The binder covers a mostly greasy patch on the target, with charges around its rim. At its center runs the strand Y76–S82, whose backbone can pair with a strand from a partner. On one side lies a helical face (L52, C55, A56, S59, G63), with acidic D53 and E67 close by. On the other are the loop and strand around F98, G100, F101 and P102 and the tail T152–T155. Prolines P35 and P75 sit near one end of the strand, and acidic D87 lies beyond the other.

The target is RimP, a ribosome assembly cofactor from an unclassified Cyanobium; proteins of this family help mature the small ribosomal subunit. Every structure, contact and binding effect below is the computed output of a structure prediction model, not a laboratory measurement.

Target: MTTPPTTELEKLALEAMAASGFVLRGIQVHSHRIPMTVQVLVQRADGGDISLDECASMSAPLGEAIEAASLLLEPYVLEISSPGVSDELQDDRDFRSFRGFPIEVEFRDAKGETVCSEGLLLERDADALHLNLRGRIKRIPRPDVISVRLVTPTT

The binder is an 82-residue miniprotein. Its strand 1 (F4 to R10) lies along the target strand, and two helices cover the F101 side. This starting design is the first baseline.

Starting design: GRHFRVLSFRNPGRVVVIILRISVSDGVPKFKIEDADPDDEAAREYLRRLIERLREQLERAEGRAAEFLRSAIEEIEEFLSR

Co-folded model of the target and the binder:
Amino acid sequence: MTTPPTTELEKLALEAMAASGFVLRGIQVHSHRIPMTVQVLVQRADGGDISLDECASMSAPLGEAIEAASLLLEPYVLEISSPGVSDELQDDRDFRSFRGFPIEVEFRDAKGETVCSEGLLLERDADALHLNLRGRIKRIPRPDVISVRLVTPTT
Amino acid sequence: GRHFRVLSFRNPGRVVVIILRISVSDGVPKFKIEDADPDDEAAREYLRRLIERLREQLERAEGRAAEFLRSAIEEIEEFLSR
Repeated sequence: MTTPPTTELEKLALEAMAASGFVLRGIQVHSHRIPMTVQVLVQRADGGDISLDECASMSAPLGEAIEAASLLLEPYVLEISSPGVSDELQDDRDFRSFRGFPIEVEFRDAKGETVCSEGLLLERDADALHLNLRGRIKRIPRPDVISVRLVTPTT
Repeated sequence: GRHFRVLSFRNPGRVVVIILRISVSDGVPKFKIEDADPDDEAAREYLRRLIERLREQLERAEGRAAEFLRSAIEEIEEFLSR
């Protein structure tokens, strides 16, 4: 699939949730992951964060709707999560808690271009993020870091 | 607080689903495989690629990351042995 069917996926997700206690907050398609990942952000209609069991309960109906509509014909990953639920690392506690975990970092390189790389989190100190990029230690100054997020085992 | 993500591997045209549940409790993420069909070859191939990547990461990991990776590897090994 050369162009992800994001608009069609959003329409199906809205329809699947129409009679539920859940609200669609967004859809992202990560078409360069292998397999491709469809990320669906949902929230409870009452404004609370969706629970693990609630996320799990939506996986089958939404996947069945996508497949019944023949929108995706090859294997894919369907991810369901709450918009208040983030795998993004933000404060110092996060960076201490996840030392050694695989992460994806988005940053500006020396040319000012946005680059995305995967590696193992070593630490973040006051000046820089430090990570292991396939055996190399890399330092990225904190002002150049755009985001750091945990890499799930599916990537 | 607690953070949850549910990832399901889906193979269109099959009723097979692999559900990977990732939760963070007290700053420690957890990995579980739920609701999987051990006979789906595409799902097994996905898990074989995943377990090899996890094993490579484990060689360089320590502390909480190593604990997570060992648990995930054990879960996948048990699934694949079926």

### Variant 1: N11D, L20N, L50F, A65M

In the binder, loop residues N11 and L20 only graze the target, at P75 and T154. L50, on helix 1, rests on P153, and A65, on helix 2, sits against G100 and F101.

N11D, L20N, L50F, A65M / the target: predicted unfavorable. The baseline stays. The model settles on no reliable pose, so there are no new contacts to read, and the four substitutions cannot be separated.

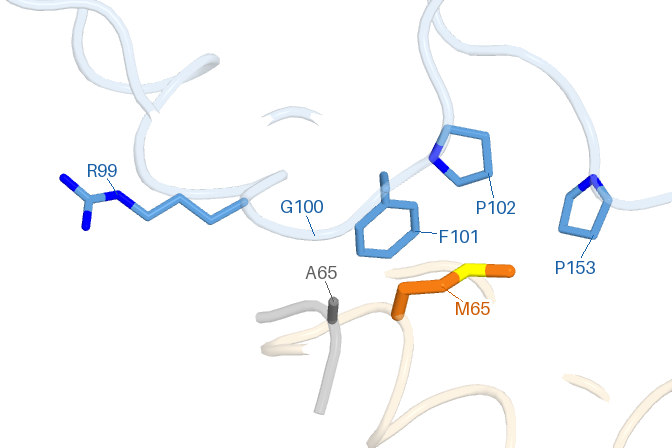
Close-up of A65M, old side chain gray and new one orange, with target residues R99, G100, F101, P102 and P153 in blue. In every panel, a dashed line is a polar contact in that particular model; the text follows the consensus of the predictions, so the two can differ.

### Variant 2: A65D

The same helix 2 position is substituted alone. The baseline's A65 is a small, greasy contact on the target's G100 and F101.

Flag on A65D: possible affinity loss, and a large one by prediction. The baseline stays. No dependable pose emerges. The likely reason is polarity: aspartate brings a negative charge to a spot beside the aromatic F101.

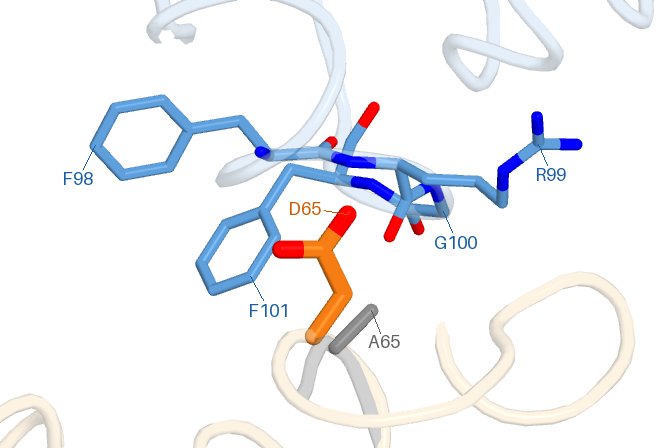
Close-up of A65D, laid onto the earlier design's pose, near target residues F98, R99, G100 and F101.

### Variant 3: F4Y, R5Q, F31N, R49F

F4 opens strand 1 and packs on the target's S51 and L52. Next to it, R5 forms salt bridges with E79 and D87. F31, in a loop, has no steady contact, and R49, on helix 1, just brushes I34.

[Four substitutions, two in strand 1] F4Y, R5Q, F31N, R49F in the binder — predicted to weaken binding to the target. The baseline stays. The pose is again unreliable, and the contacts do not show which substitution is responsible.

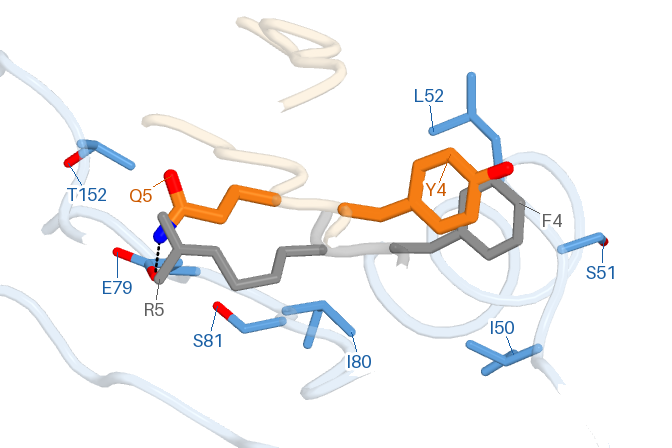
Close-up of R5Q and F4Y with target residues I50, S51, L52, E79, I80, S81 and T152.

### Variant 4: R21N

R21, on strand 3 of the binder, lays its long side chain on the target's L52 and forms a salt bridge with D53.

Introduced into this binder, R21N is a predicted setback for binding. The baseline stays. The model offers no trustworthy placement. Asparagine is shorter and uncharged, so it probably replaces neither the cover over L52 nor the charge pairing with D53.

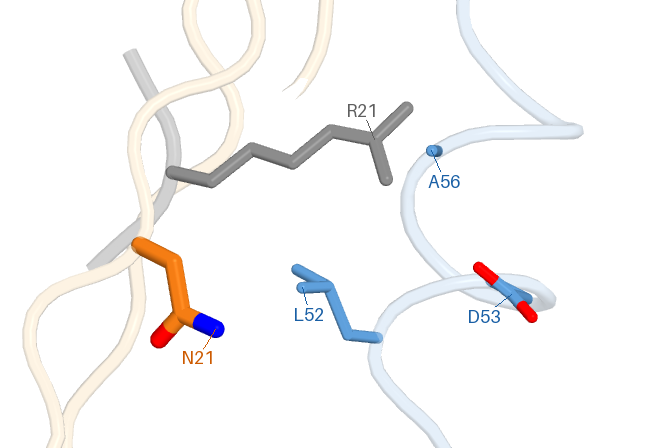
Close-up of R21N with target residues L52, D53 and A56.

### Variant 5: F9Q

F9, near the end of strand 1, sets its ring against two target prolines, P35 and P75.

Per the run, F9Q appears to compromise predicted binding, and severely. The baseline stays, and no firm pose is found. Glutamine is polar and has no ring, which likely suits a proline-lined spot poorly.

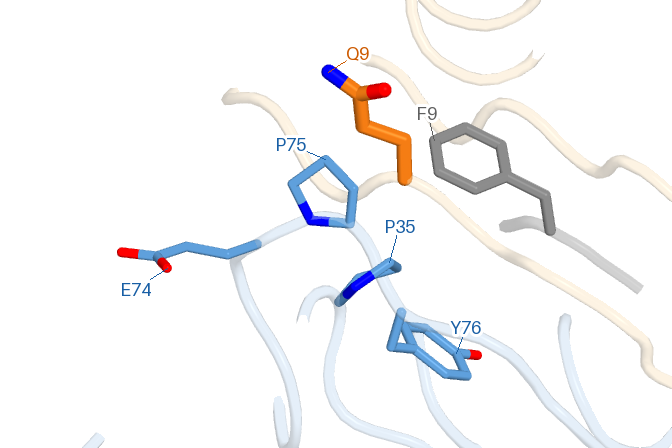
Close-up of F9Q, laid onto the earlier design's pose, with target residues P35, E74, P75 and Y76.

### Variant 6: V6I, Y46G, R64M

V6, mid-strand 1, packs on the target's L52, C55 and A56 while its backbone pairs with I80. Y46, on helix 1, covers P35. R64, on helix 2, rests on S97.

V6I, Y46G, R64M / the target: predicted strongly unfavorable. The baseline stays. No pose can be relied on. Y46G strips away a whole aromatic side chain, which may matter most, but nothing here isolates it.

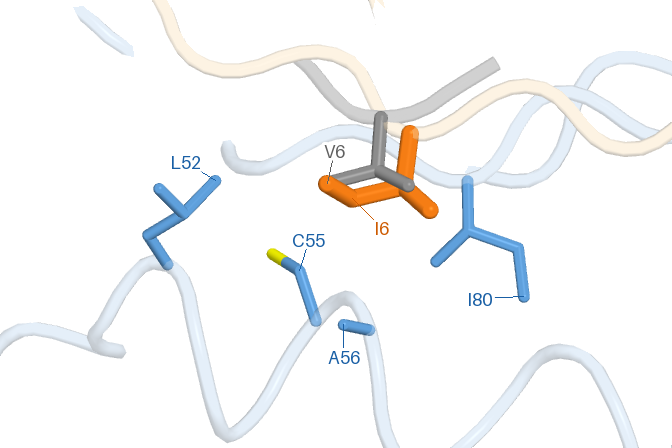
Close-up of V6I with target residues L52, C55, A56 and I80.

### Variant 7: R21F

Strand 3 position 21 returns. The baseline still has R21, lying on L52 and paired with D53.

Flag on R21F: possible affinity gain, by prediction. The variant becomes the new baseline. F21 gives up the salt bridge and packs on L52 and A56. Nearby, N11 now packs on P75, V24 on D87 and L50 on T154, while R5 leaves T152. A large aromatic side chain probably suits this greasy helical face better than a charge.

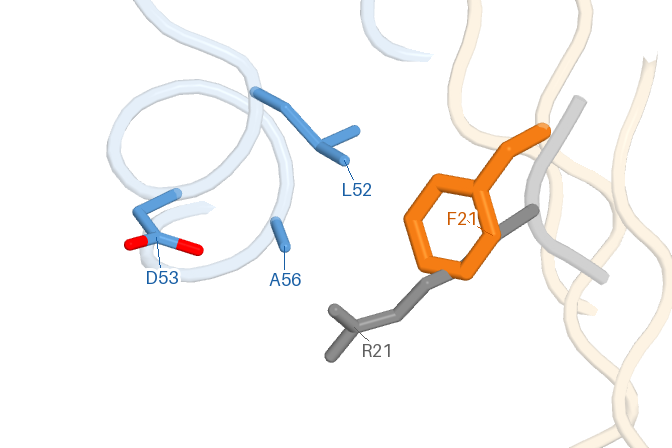
Close-up of R21F with target residues L52, D53 and A56.

### Variant 8: F9L, V24I, Q57M

In the new baseline, F9 still packs on P35 and P75. V24, in a loop, touches D87, L89 and F98, and Q57, on helix 1, rests on P153.

[Three substitutions, all to greasy side chains] F9L, V24I, Q57M in the binder — predicted to weaken binding to the target. The baseline stays. L9 only skims P35, Y76 and V77, I24 holds nothing steadily, and M57 moves to P102. F21 also leaves L52. The loss of the ring at position 9 is a plausible cause, though not an isolated one.

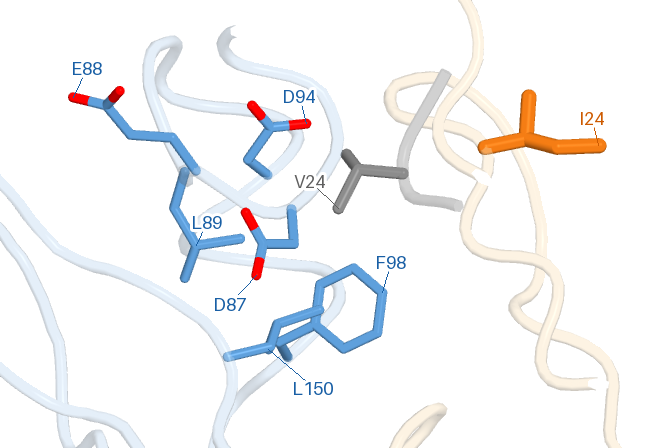
Close-up of V24I with target residues D87, E88, L89, D94, F98 and L150.

### Variant 9: F4R, L7K, R60Y, E74R

F4 packs on S51 and L52, and L7, further along strand 1, on V77 and E79. R60, on helix 1, and E74, on helix 2, have no steady contact with the target.

Introduced into this binder, F4R, L7K, R60Y, E74R is a predicted improvement for binding. It becomes the new baseline. R4 still covers S51 and L52, adds I50 and C55, forms a salt bridge with D87, and bonds to S82 through its backbone. Y60 packs on L122 and hydrogen-bonds to N132. K7 keeps its contacts but sits near the like-charged R33, and R74 still touches nothing steadily. The charge pairing at R4 probably helps, but the four arrive together and share the credit.

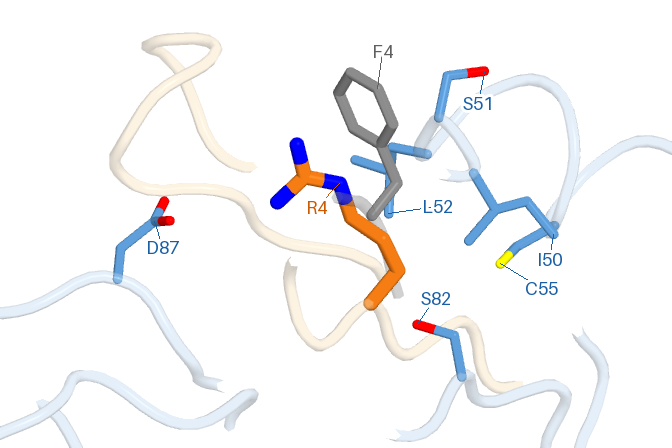
Close-up of F4R with target residues I50, S51, L52, C55, S82 and D87.

### Variant 10: R10A, N11K, L50Y, A61I

R10, at the end of strand 1, packs on G63, Y76 and L78 and forms a salt bridge with the target's E67. N11 rests on P75, L50 on T155, and loop residue A61 skims R99 and G100.

Per the run, R10A, N11K, L50Y, A61I appears to compromise predicted binding by a large margin. The baseline stays. No credible pose results. Alanine at position 10 cannot pair with E67, a likely contributor that remains unseparated from the others.

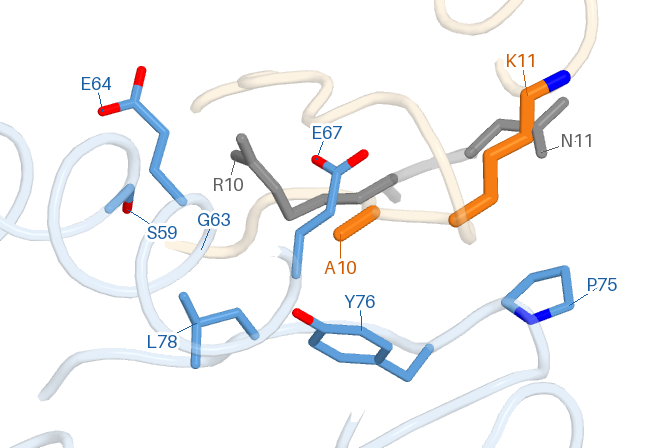
Close-up of R10A and N11K with target residues S59, G63, E64, E67, P75, Y76 and L78.

### Variant 11: H3R

H3 sits in the loop before strand 1. Its side chain hydrogen-bonds to the backbone of the target's S82, its own backbone pairs with V85, and it packs on G84, V85 and S86.

H3R / the target: predicted strongly unfavorable. The baseline stays. The binder shifts, R3 has no steady contact, and R4 lets go of I50 and S51. V15 now pairs with the backbone of Y76 and L78. Arginine is longer and more strongly charged than histidine, and probably does not fit the same snug spot.

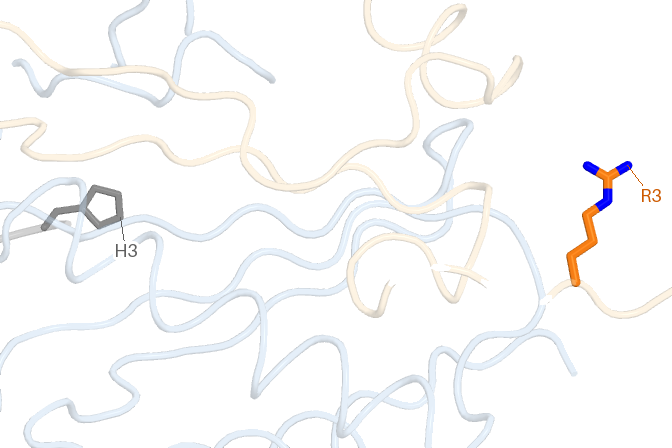
Close-up of H3R, the old binder laid onto the new pose, with no target residue close enough to be drawn.

### Variant 12: R53Q

R53, on helix 1, packs on T155 in the target's tail, and its side chain hydrogen-bonds to the backbone of T154.

Flag on R53Q: possible no-op for affinity, by prediction. The baseline stays. Q53 hydrogen-bonds to T155 instead. One polar side chain replaces another at a polar tail, which likely explains the small effect.

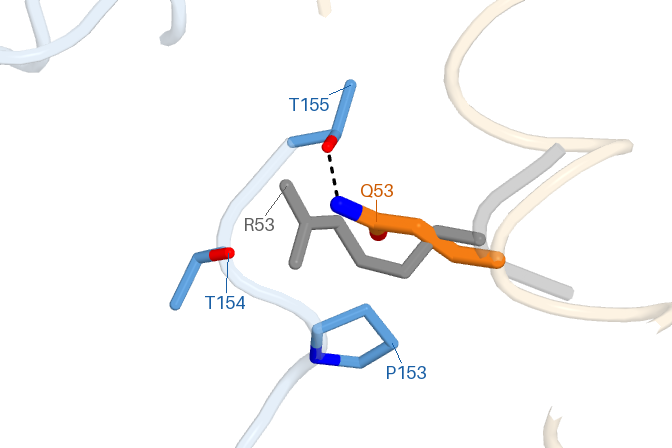
Close-up of R53Q with target residues P153, T154 and T155.

### Variant 13: R2L, F9M, E62G

R2, near the binder's start, hydrogen-bonds to S82 through its backbone. F9 packs on P35 and P75, and E62, in a loop, forms a salt bridge with the target's R99.

[Three substitutions, two removing a charge] R2L, F9M, E62G in the binder — predicted to weaken binding to the target greatly. The baseline stays, and no pose is dependable. Methionine lacks the ring that F9 sets against the prolines, and glycine cannot pair with R99. Either loss could contribute.

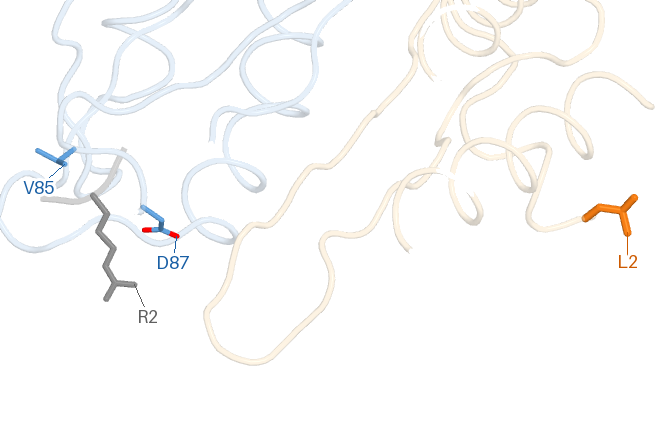
Close-up of R2L, laid onto the earlier design's pose, with target residues V85 and D87.

### Variant 14: R5T, V24I, Q57M

R5 packs on E79 and S81 and keeps a salt bridge with E79. V24 bonds to D87 through its backbone and packs on F98 and L150. Q57 lies on G100, P102 and L120.

Introduced into this binder, R5T, V24I, Q57M is a predicted improvement for binding. It becomes the new baseline. T5 hydrogen-bonds to E79 and packs on S81 and T152, I24 adds L89, and M57 adds F101 and P153. R2 gains a salt bridge with D87. More greasy contact around F101 is a likely benefit, but no single substitution can claim it.

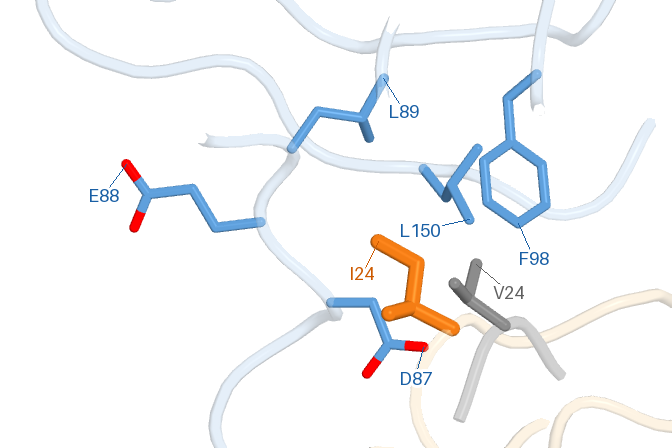
Close-up of V24I with target residues D87, E88, L89, F98 and L150.

### Variant 15: F9L

F9 still packs on P35 and P75, and here it is substituted alone.

Per the run, F9L appears to compromise predicted binding. The baseline stays. L9 merely skims P35, Y76 and V77, while H3 loses S86 and R10 loses L78. Leucine is greasy but has no ring, so greasiness alone is probably not enough here.

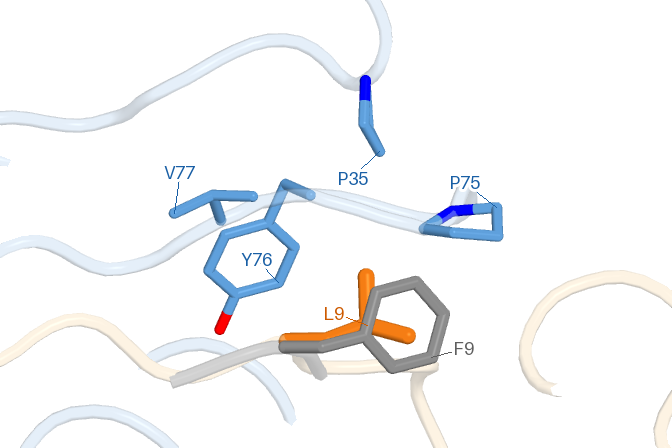
Close-up of F9L with target residues P35, P75, Y76 and V77.

### Variant 16: S8A, G13A, S25A

S8, in strand 1, pairs its backbone with L78. G13, in a loop, grazes E67. S25, also in a loop, hydrogen-bonds to D87, partly through its backbone.

S8A, G13A, S25A / the target: predicted strongly unfavorable. The baseline stays. A8 keeps its backbone pairing, but A25 loses D87, and R2 loses both S82 and D87. Alanine has no hydroxyl to offer D87, a plausible but unisolated cause.

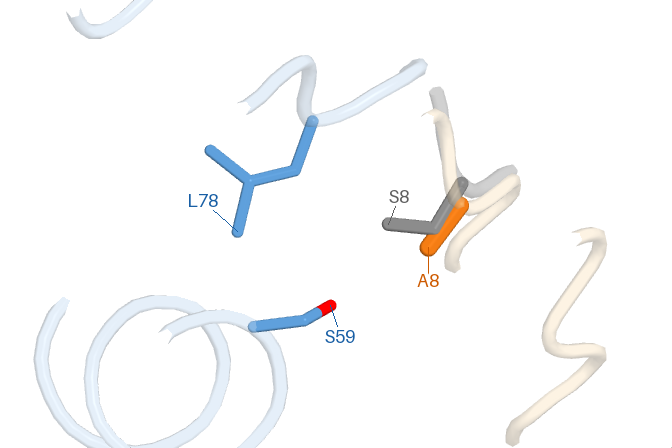
Close-up of S8A with target residues S59 and L78.

### The best design

The baseline set by R5T, V24I, Q57M is the overall best. It also carries R21F and F4R, L7K, R60Y, E74R, and it is predicted to be far better than the start, with a confident interface.

Best design: GRHRTVKSFRNPGRVVVIILFISISDGVPKFKIEDADPDDEAAREYLRRLIERLREMLEYAEGRAAEFLRSAIREIEEFLSR

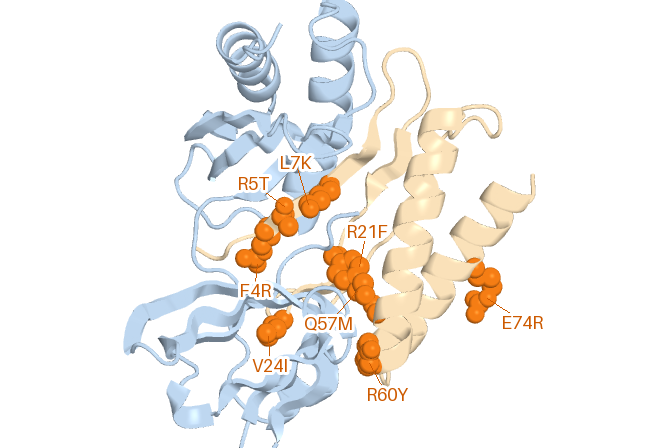
The whole final complex, target pale blue and binder pale orange, with the side chains that differ from the start as orange spheres.

### What this target wants from a binder

The predictions favor a strand laid along the target's Y76–S82, held by backbone pairing from residues 4, 6, 8 and 10.

Position 9 gives the clearest lesson: it wants phenylalanine against P35 and P75. Glutamine and leucine each fail alone, and methionine fails in company. Position 3 favors histidine over arginine. Position 21 favors a large aromatic over arginine or asparagine, although in the final model F21 rests on F101 and P153 rather than on L52 and A56. Position 65 should stay free of negative charge beside F101.

Other lessons are looser, because the substitutions came in groups. Arginine at 4 and serine at 25 appear well matched to D87, arginine at 10 to E67, and glutamate at 62 to R99. Greasy side chains at 24 and 57 suit the F98–P102 side, provided F9 is kept. Threonine serves at 5, so a positive charge there is not essential. Position 53 tolerates either arginine or glutamine.

What to avoid, on these predictions, is losing the ring at 9, putting a negative charge near F101, or disturbing the loop that meets S82 and V85.